Scientist: The target is a DUF2642 domain-containing protein from a candidate division NC10 bacterium: MKDAVSRFVGQKVIIHLAANWAVIGTVAGVAGDTAEVRDEAGVSTFVNLDRIITIEPYRVQAGTGHYI

The starting antibody Fv is: VH: EVQLVESGAEVKKPGASVKVSCKASGYTFTYHGMHWVRQAPGQRLEWMGWILPSNGVTKYSQKFQDRVTITRDTSASTAYMELSSLRSEDTAIYYCARDQFLPRRGSGLAKIIGAPYWGQGTLVTVSS VL: QSALTQPASVSGSPGQSITISCTGTSSDIGGDNSVSWFQQHPGKAPKLMLYDDSKRPSGVSSRFSGSKSGNTASLTISGLQAEDEADYYCSSYTDSDYYVFGGGTKLTVL

The two are predicted to dock like this:
Amino acid sequence: MKDAVSRFVGQKVIIHLAANWAVIGTVAGVAGDTAEVRDEAGVSTFVNLDRIITIEPYRVQAGTGHYI
Amino acid sequence: EVQLVESGAEVKKPGASVKVSCKASGYTFTYHGMHWVRQAPGQRLEWMGWILPSNGVTKYSQKFQDRVTITRDTSASTAYMELSSLRSEDTAIYYCARDQFLPRRGSGLAKIIGAPYWGQGTLVTVSS
Amino acid sequence: QSALTQPASVSGSPGQSITISCTGTSSDIGGDNSVSWFQQHPGKAPKLMLYDDSKRPSGVSSRFSGSKSGNTASLTISGLQAEDEADYYCSSYTDSDYYVFGGGTKLTVL
Repeated sequence: MKDAVSRFVGQKVIIHLAANWAVIGTVAGVAGDTAEVRDEAGVSTFVNLDRIITIEPYRVQAGTGHYI
Repeated sequence: EVQLVESGAEVKKPGASVKVSCKASGYTFTYHGMHWVRQAPGQRLEWMGWILPSNGVTKYSQKFQDRVTITRDTSASTAYMELSSLRSEDTAIYYCARDQFLPRRGSGLAKIIGAPYWGQGTLVTVSS
Repeated sequence: QSALTQPASVSGSPGQSITISCTGTSSDIGGDNSVSWFQQHPGKAPKLMLYDDSKRPSGVSSRFSGSKSGNTASLTISGLQAEDEADYYCSSYTDSDYYVFGGGTKLTVL
């Protein structure tokens, strides 16, 4: 998982977590067992690599937005 | 626009298997989990299971775990639900439904919530 | 798999308000678990009316509102109309990553 996440540094991603949660943001870095993911407001979320189900590039498109 | 189009109605005998397909369009198929939900005539909605299309990881209802297999083909943007050892009580409409996520305030976390998009339903009739 | 508890039926007259309850446990309704409500007309797929306890999808009338207190969620329909006659289901994604539905409530508009 560490090597996989490191390939996304600088890229916007969606990460699915084991606990019904997702993280969307730019991978800022990987240190030890932790990935830093930064959103558009600059807020960082630190994700344990052992909690990650999947990681893939994220592109905003119709049908993926939030309800207003 | 998001659409989920399911395969056509099926008539099966007890002991057979059925495989229902759900073709997704209008979004990136791998971004969202897919639920399978059934409804027997006059009965409540029953959750059967869920798949994450990006890697194929599944979670099954304890009621169905011995008989249900949920799969996907990402190149076809299609999810599948297969139910084996059919009984007459498996007569139902089978729906696929795409999940949705909602960002939490003050963080990059988004919670996976209910299902705003549903297939049209597939009637499976199990009779002797 | 446990079902969330809903009344089997509710009725009201045009223009009245009605409330449908949905009761579970701290592991499915309580805490941070998000409750959704679905409307289902005969022969049709369920339609999402409320999510995250009280939020409306685009295109859903403000006559539909929701709340949650403790282990009970509520759907309120104000200004009841004939087209509101349908089955209503609550649902939640549990702490154990299972999805669960309520038993459903038949709303009759008299």

Where do they meet?

Colleague: CDR-H3 runs along target N20, W21 and A22, with CDR-L3 also at N20. CDR-H1 and CDR-H2 cover target I14, H16, T54 and E56 through R59. All structures and outcomes here are computed predictions, not laboratory measurements. Numbering is sequential along each chain; antibody residues carry VH or VL, and the others are the target's.

Scientist: What does VH T30N/L52Y do?

Colleague: It is predicted to be severely damaging. In the starting design, VH T30 hydrogen-bonds to E56 and VH L52 rests against H16. The mutant cannot be placed reliably, so neither substitution can be singled out.

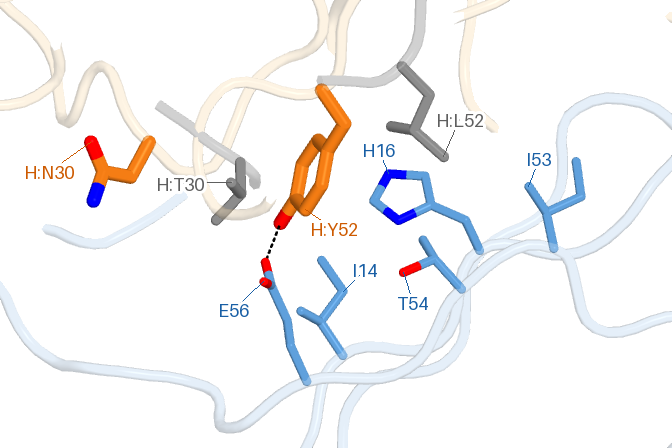
VH T30N/L52Y near H16 and E56, with old side chains gray, new ones orange and target residues blue. Here and below, any dashes link polar atoms that lie close in one sampled model; the discussion ignores those that don't recur across predictions.

Scientist: And VH P103R/A110F, in CDR-H3?

Colleague: This is a much better predicted binder and becomes the best design so far. Where proline had no lasting contact, VH R103 hydrogen-bonds to Y67 and pairs backbones with I68. VH F110 keeps alanine's backbone bond to A22 and adds packing against A22, I24 and Y67. Engaging the target's tail and covering hydrophobic surface may both help.

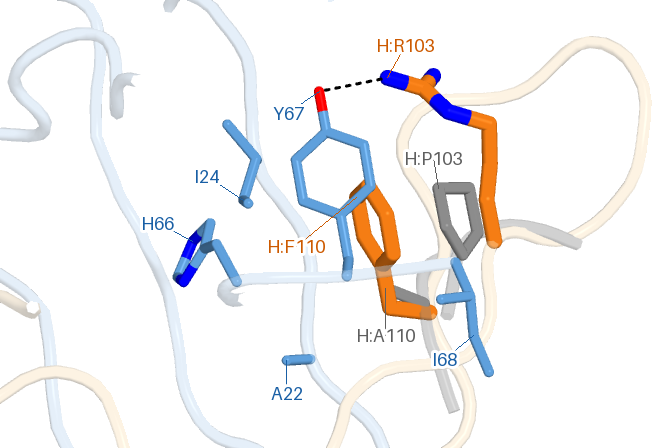
VH P103R/A110F with A22, I24, Y67 and I68.

Scientist: What about adding VH Y27F/S54Y/R103L/I112V?

Colleague: That gives a far poorer predicted binder, with no dependable pose. VH Y27 only grazed Q61, but VH S54 bonded to E56, VH R103 to Y67, and VH I112 lay against N20 and W21. Any of these changes could contribute.

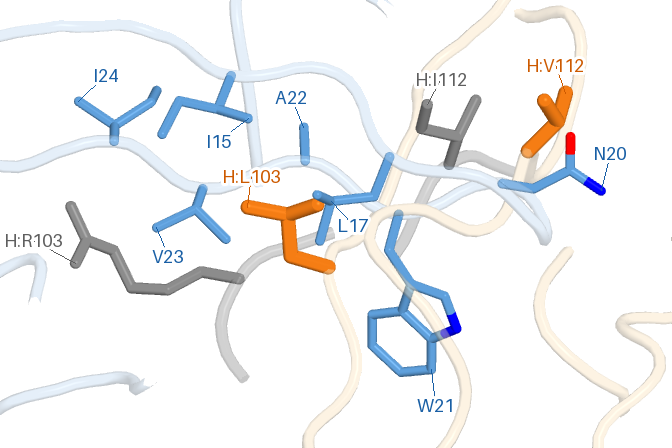
VH R103L/I112V overlaid on the earlier pose, with N20, W21 and A22.

Scientist: How does VH Q100M fare alone?

Colleague: It is predicted to be very damaging here. The glutamine, in CDR-H3, touched I68 and hydrogen-bonded to the G65 backbone. Methionine lacks its amide, which may matter in this version of the loop, though the mutant's placement is too uncertain to tell.

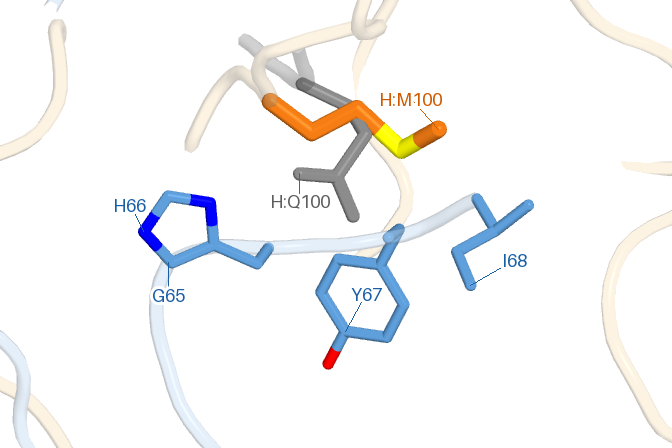
VH Q100M beside G65 through I68.

Scientist: And its neighbor, VH F101L?

Colleague: This is predicted to be advantageous and is carried forward. Phenylalanine contacted I14, A22, H66 and Y67. Leucine retains the Y67 packing and a backbone bond to I68, while VH Q100 loses its bond to G65. These reduced contacts don't explain the gain.

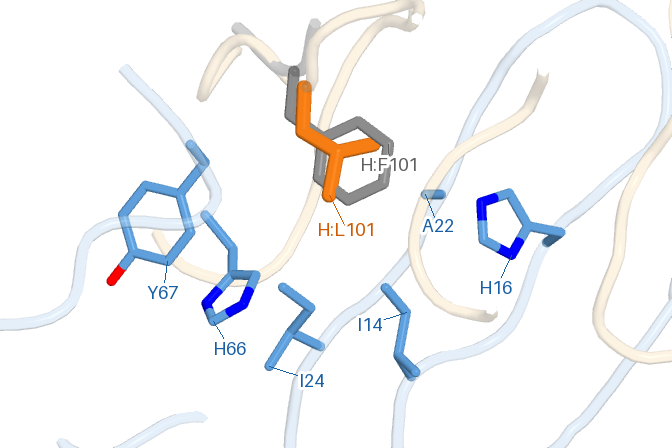
VH F101L with I14, A22, H66 and Y67.

Scientist: What happens with VH Q100M/G108A/P116A plus VL Y93F?

Colleague: The mutant is a better predicted binder, and all four substitutions stay. VH M100 lies against Y67 instead of I68. VH A108 keeps glycine's backbone bond to I24, and VH position 116 still has no stable contact. VL F93 remains against N20 and adds a backbone bond to it. Around the target's tail, VH H32 moves from H66 to I68, VH R103 pairs with the H66 backbone, and VL Y51 meets Y67. No single substitution can take credit. Methionine may be acceptable now because the G65 bond was already gone.

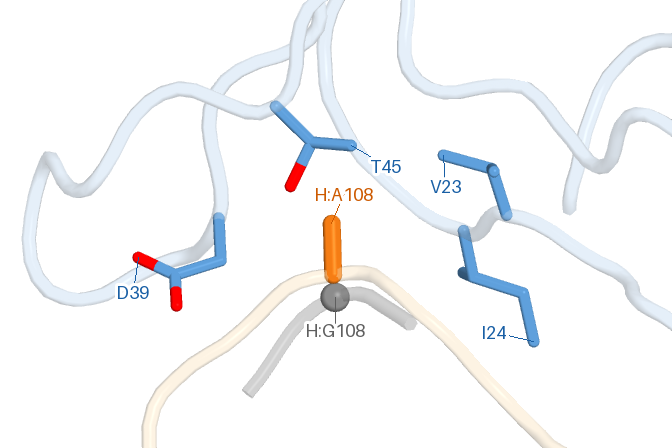
VH G108A near V23, I24, D39 and T45.

Scientist: What about a larger side chain there, VH A108F?

Colleague: It makes a poorer predicted binder, so alanine stays. The I24 backbone bond survives and the ring adds contacts with V23, D39 and T45. Perhaps a bulky nonpolar group sits badly beside charged D39.

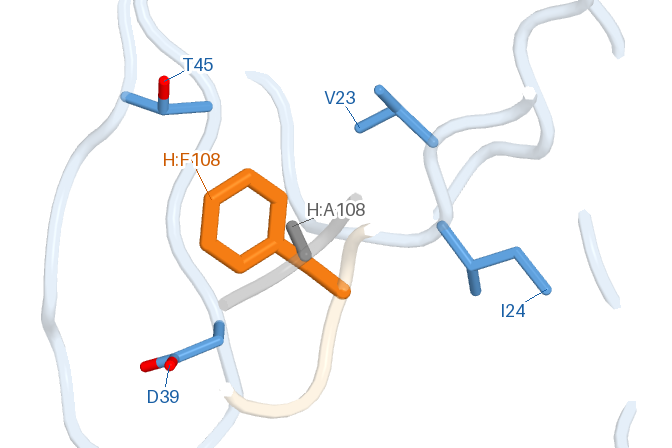
VH A108F with V23, I24, D39 and T45.

Scientist: And VL D95N, in CDR-L3?

Colleague: It is predicted to be tolerated, without a gain, and isn't kept. Either residue just brushes A19 and N20, so the charge seems unimportant at this edge. VL D97 picks up a bond to the N20 backbone with no evident benefit.

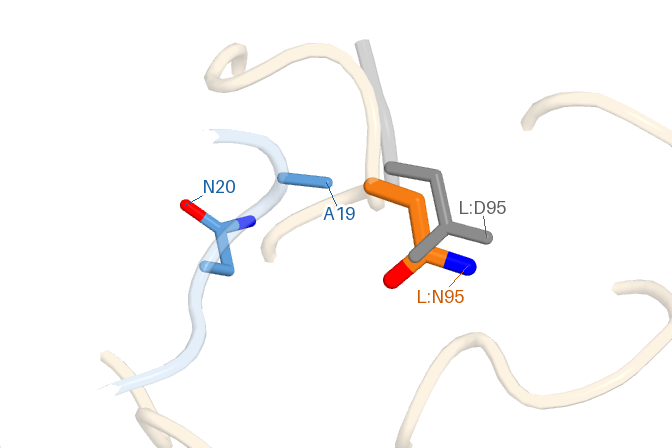
VL D95N beside A19 and N20.

Scientist: How about VH Y31L/F110I?

Colleague: The pair is predicted to be strongly damaging. VH Y31, in CDR-H1, lay against I14, E56 and Y58, bonded to the P57 and R59 backbones, and reached H16 through its own backbone. Leucine keeps only the E56 and Y58 packing. The pose shifts, and VH S54 lets go of T54 and E56. VH I110 preserves phenylalanine's contacts, which suggests, without isolating it, that losing tyrosine matters more.

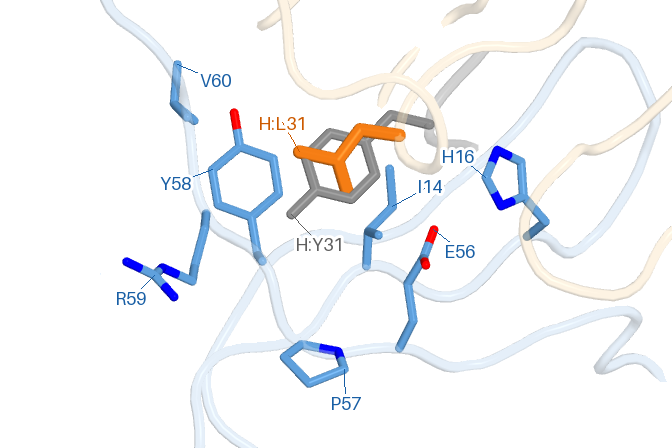
VH Y31L with I14, H16 and E56 through V60.

Scientist: What if that position stays aromatic, with VH Y31W?

Colleague: That is a poorer predicted binder than the best design so far. Tryptophan extends the packing to R59 and Q61 but forfeits the bonds to the P57 and R59 backbones. Tyrosine's hydroxyl seems worth more than extra ring surface.

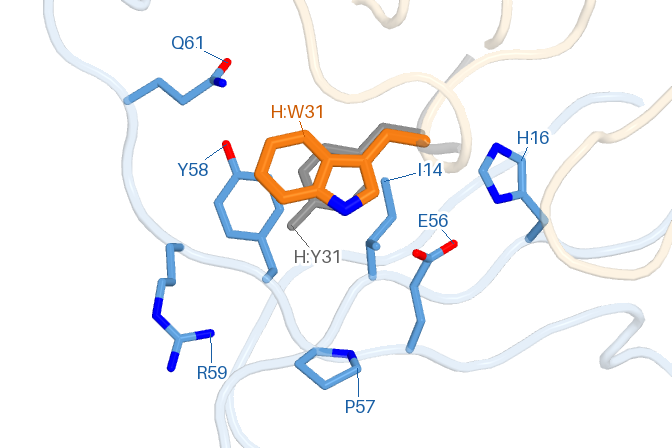
VH Y31W with I14, E56 through R59, and Q61.

Scientist: And VH L52S/A108F/I112S with VL P57Y?

Colleague: This combination is predicted to be highly damaging. The small serines give up packing, VH S52 with H16 and VH S112 with W21. VH F108, already unfavorable alone, touches V23, V37, D39 and T45 but lacks the I24 backbone bond. In CDR-L2, VL Y57 loses proline's faint contact with Y67, and VL S58 loses its bond there. The cost may be shared.

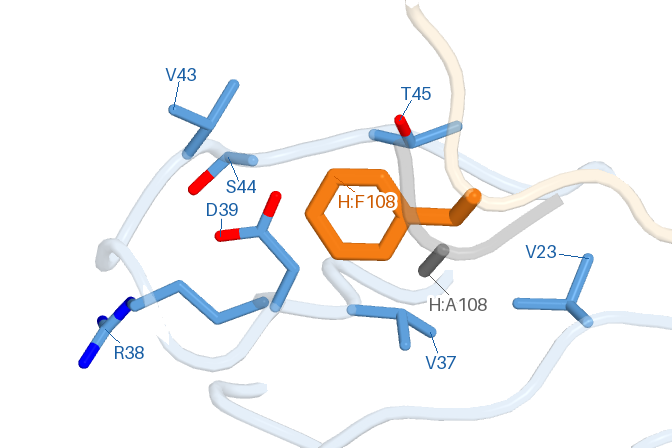
VH A108F among V23, V37, D39 and T45.

Scientist: What does VH F110R with VL P57S give?

Colleague: A much poorer predicted binder, whose position on the target is unresolved. VH F110 covered A22 and I24, a nonpolar patch that probably suits charged arginine badly. VL P57 hardly reached Y67, although its replacement could contribute.

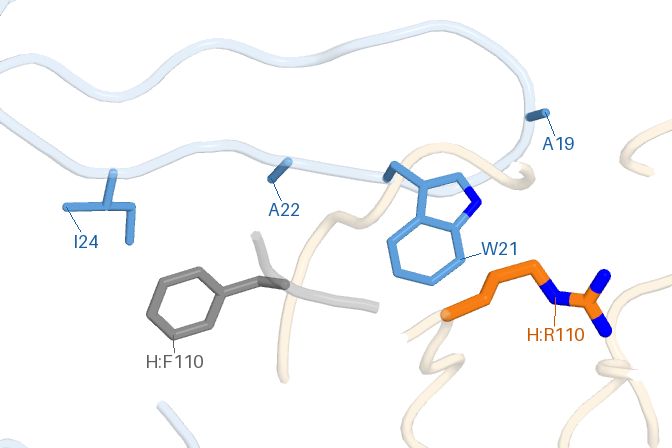
VH F110R overlaid on the earlier pose, near A22 and I24.

Scientist: And VH Y31F/A108G/F110R with VL D97S?

Colleague: These are also predicted to be severely damaging, and no trustworthy pose emerges. Arginine again replaces the ring over A22 and I24, and VH F31 lacks tyrosine's hydroxyl. Both are plausible causes. Glycine at VH 108 supported the I24 bond earlier, and VL D97 only skimmed A19 and N20.

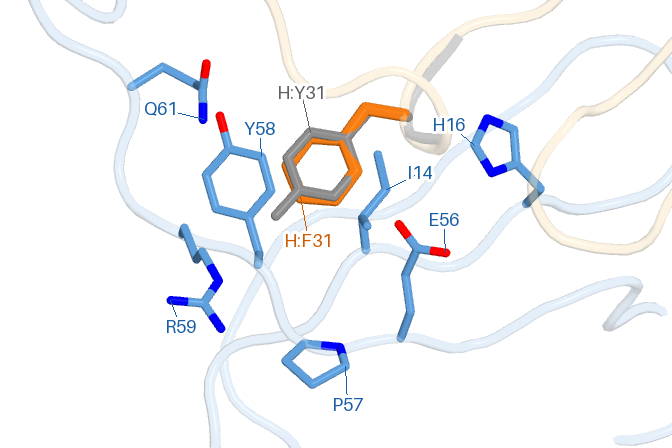
VH Y31F overlaid on the earlier pose, near I14 and E56 through R59.

Scientist: What about VH S107K, in CDR-H3?

Colleague: It is an equally good predicted binder, and serine stays. Serine lightly touched D39 and T45. Lysine merely grazes D39, with no salt bridge apparent despite the opposite charges.

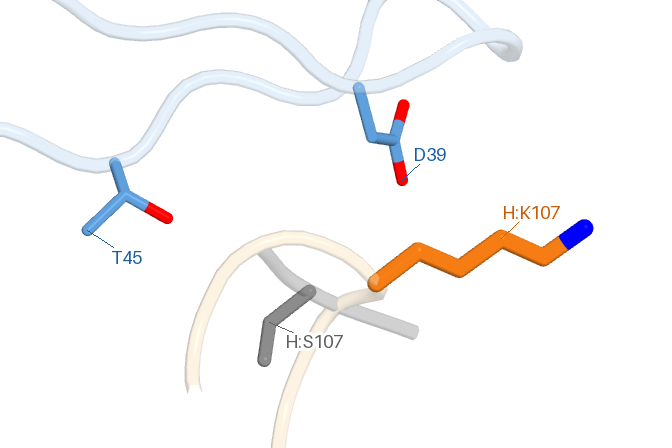
VH S107K near D39 and T45.

Scientist: How does VH T30H/L52D/R104K with VL P57A fare?

Colleague: It is a far poorer predicted binder. VH H30 loses threonine's bond to E56, and VH D52 scarcely reaches H16, where leucine packed. VH Y31 also loses its H16 bond. VH K104 lies against W21 as arginine did, while VL A57 drops a marginal Y67 contact. Disruption around H16 and E56 seems the likeliest cause.

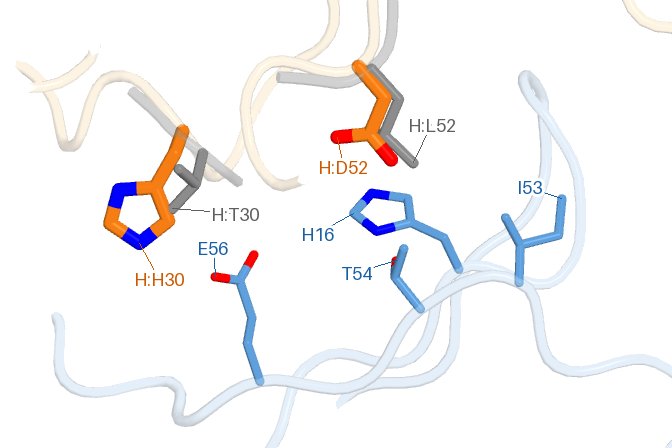
VH T30H/L52D with H16, T54 and E56.

Scientist: And VH Y31F/S54N/R103P/I112L?

Colleague: That set is predicted to be very damaging, leaving no credible placement. It removes the VH Y31 hydroxyl, alters a serine bonded to E56, and reshapes the side chain against N20 and W21. Proline also has no backbone NH, which could upset the pairing of VH 103 with H66. These effects can't be separated.

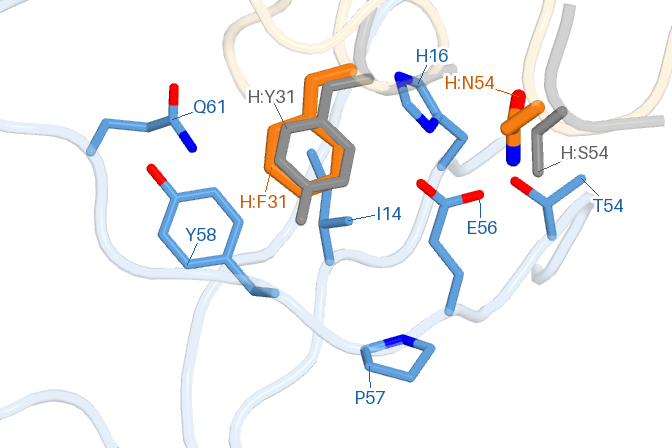
VH Y31F/S54N overlaid on the earlier pose, with H16, T54, E56 and Y58.

Scientist: What does VH L52Q do, in CDR-H2?

Colleague: It is predicted to be tolerated but no better, so leucine remains. Glutamine keeps the packing against H16 and adds a hydrogen bond, while VH S54 switches its bond from E56 to T54. A medium-sized side chain reaching H16 may matter more than hydrophobicity.

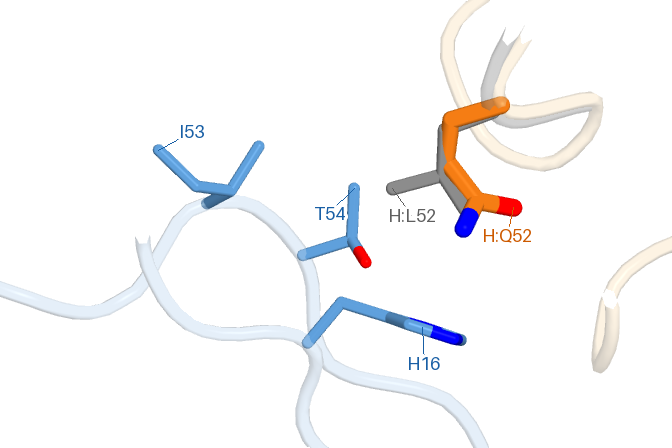
VH L52Q beside H16, I53 and T54.

Scientist: And VH A108S?

Colleague: The mutant is a comparable predicted binder and isn't adopted. Serine retains the backbone pairing with I24 and adds bonds to the I24 and D39 backbones. These may only repay the cost of taking its hydroxyl out of water.

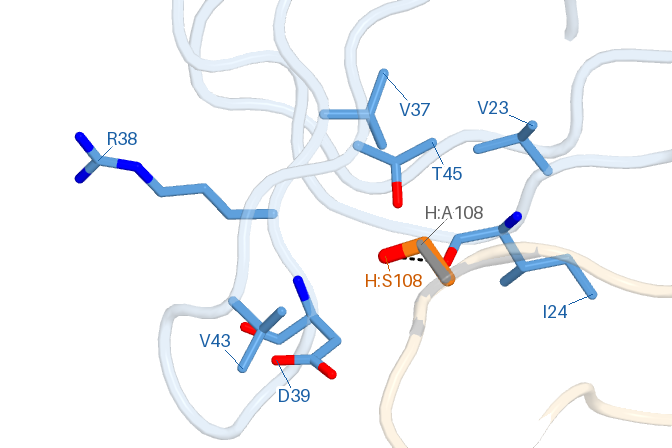
VH A108S with V23, I24, D39 and T45.

Scientist: Which design comes out best overall?

Colleague: The one carrying VH Q100M/F101L/P103R/G108A/A110F/P116A and VL Y93F, a far better predicted binder than the start, with a confidently modelled interface: VH: EVQLVESGAEVKKPGASVKVSCKASGYTFTYHGMHWVRQAPGQRLEWMGWILPSNGVTKYSQKFQDRVTITRDTSASTAYMELSSLRSEDTAIYYCARDMLLRRRGSALFKIIGAAYWGQGTLVTVSS VL: QSALTQPASVSGSPGQSITISCTGTSSDIGGDNSVSWFQQHPGKAPKLMLYDDSKRPSGVSSRFSGSKSGNTASLTISGLQAEDEADYYCSSFTDSDYYVFGGGTKLTVL

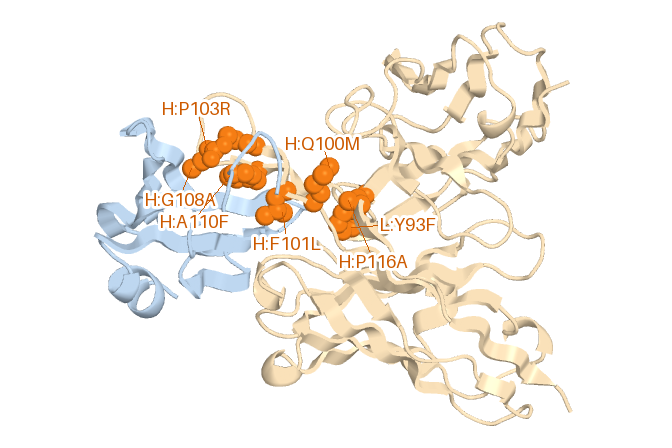
The whole final complex, target pale blue and binder pale orange, with side chains that differ from the start as orange spheres.

Scientist: So what does this target want from a binder?

Colleague: The predictions favor a CDR-H3 that pairs its backbone with I24, A22 and N20 through VH 108, 110 and 112. That stretch does best with small alanine or serine at VH 108, phenylalanine over the nonpolar patch at VH 110, and isoleucine against W21 at VH 112. VH M100, L101 and R103 hold the target's tail, H66 to I68, with VH L101 the only one shown to help alone.

On the other patch, they favor tyrosine at VH 31 for both packing and hydrogen bonds, small hydroxyl side chains at VH 30 and 54 near E56, and leucine or glutamine at VH 52 against H16. They argue against tryptophan at VH 31 and a bulky ring at VH 108. With less certainty, because the substitutions came in groups, they also disfavor arginine at VH 110 and short polar side chains at VH 52 and 112.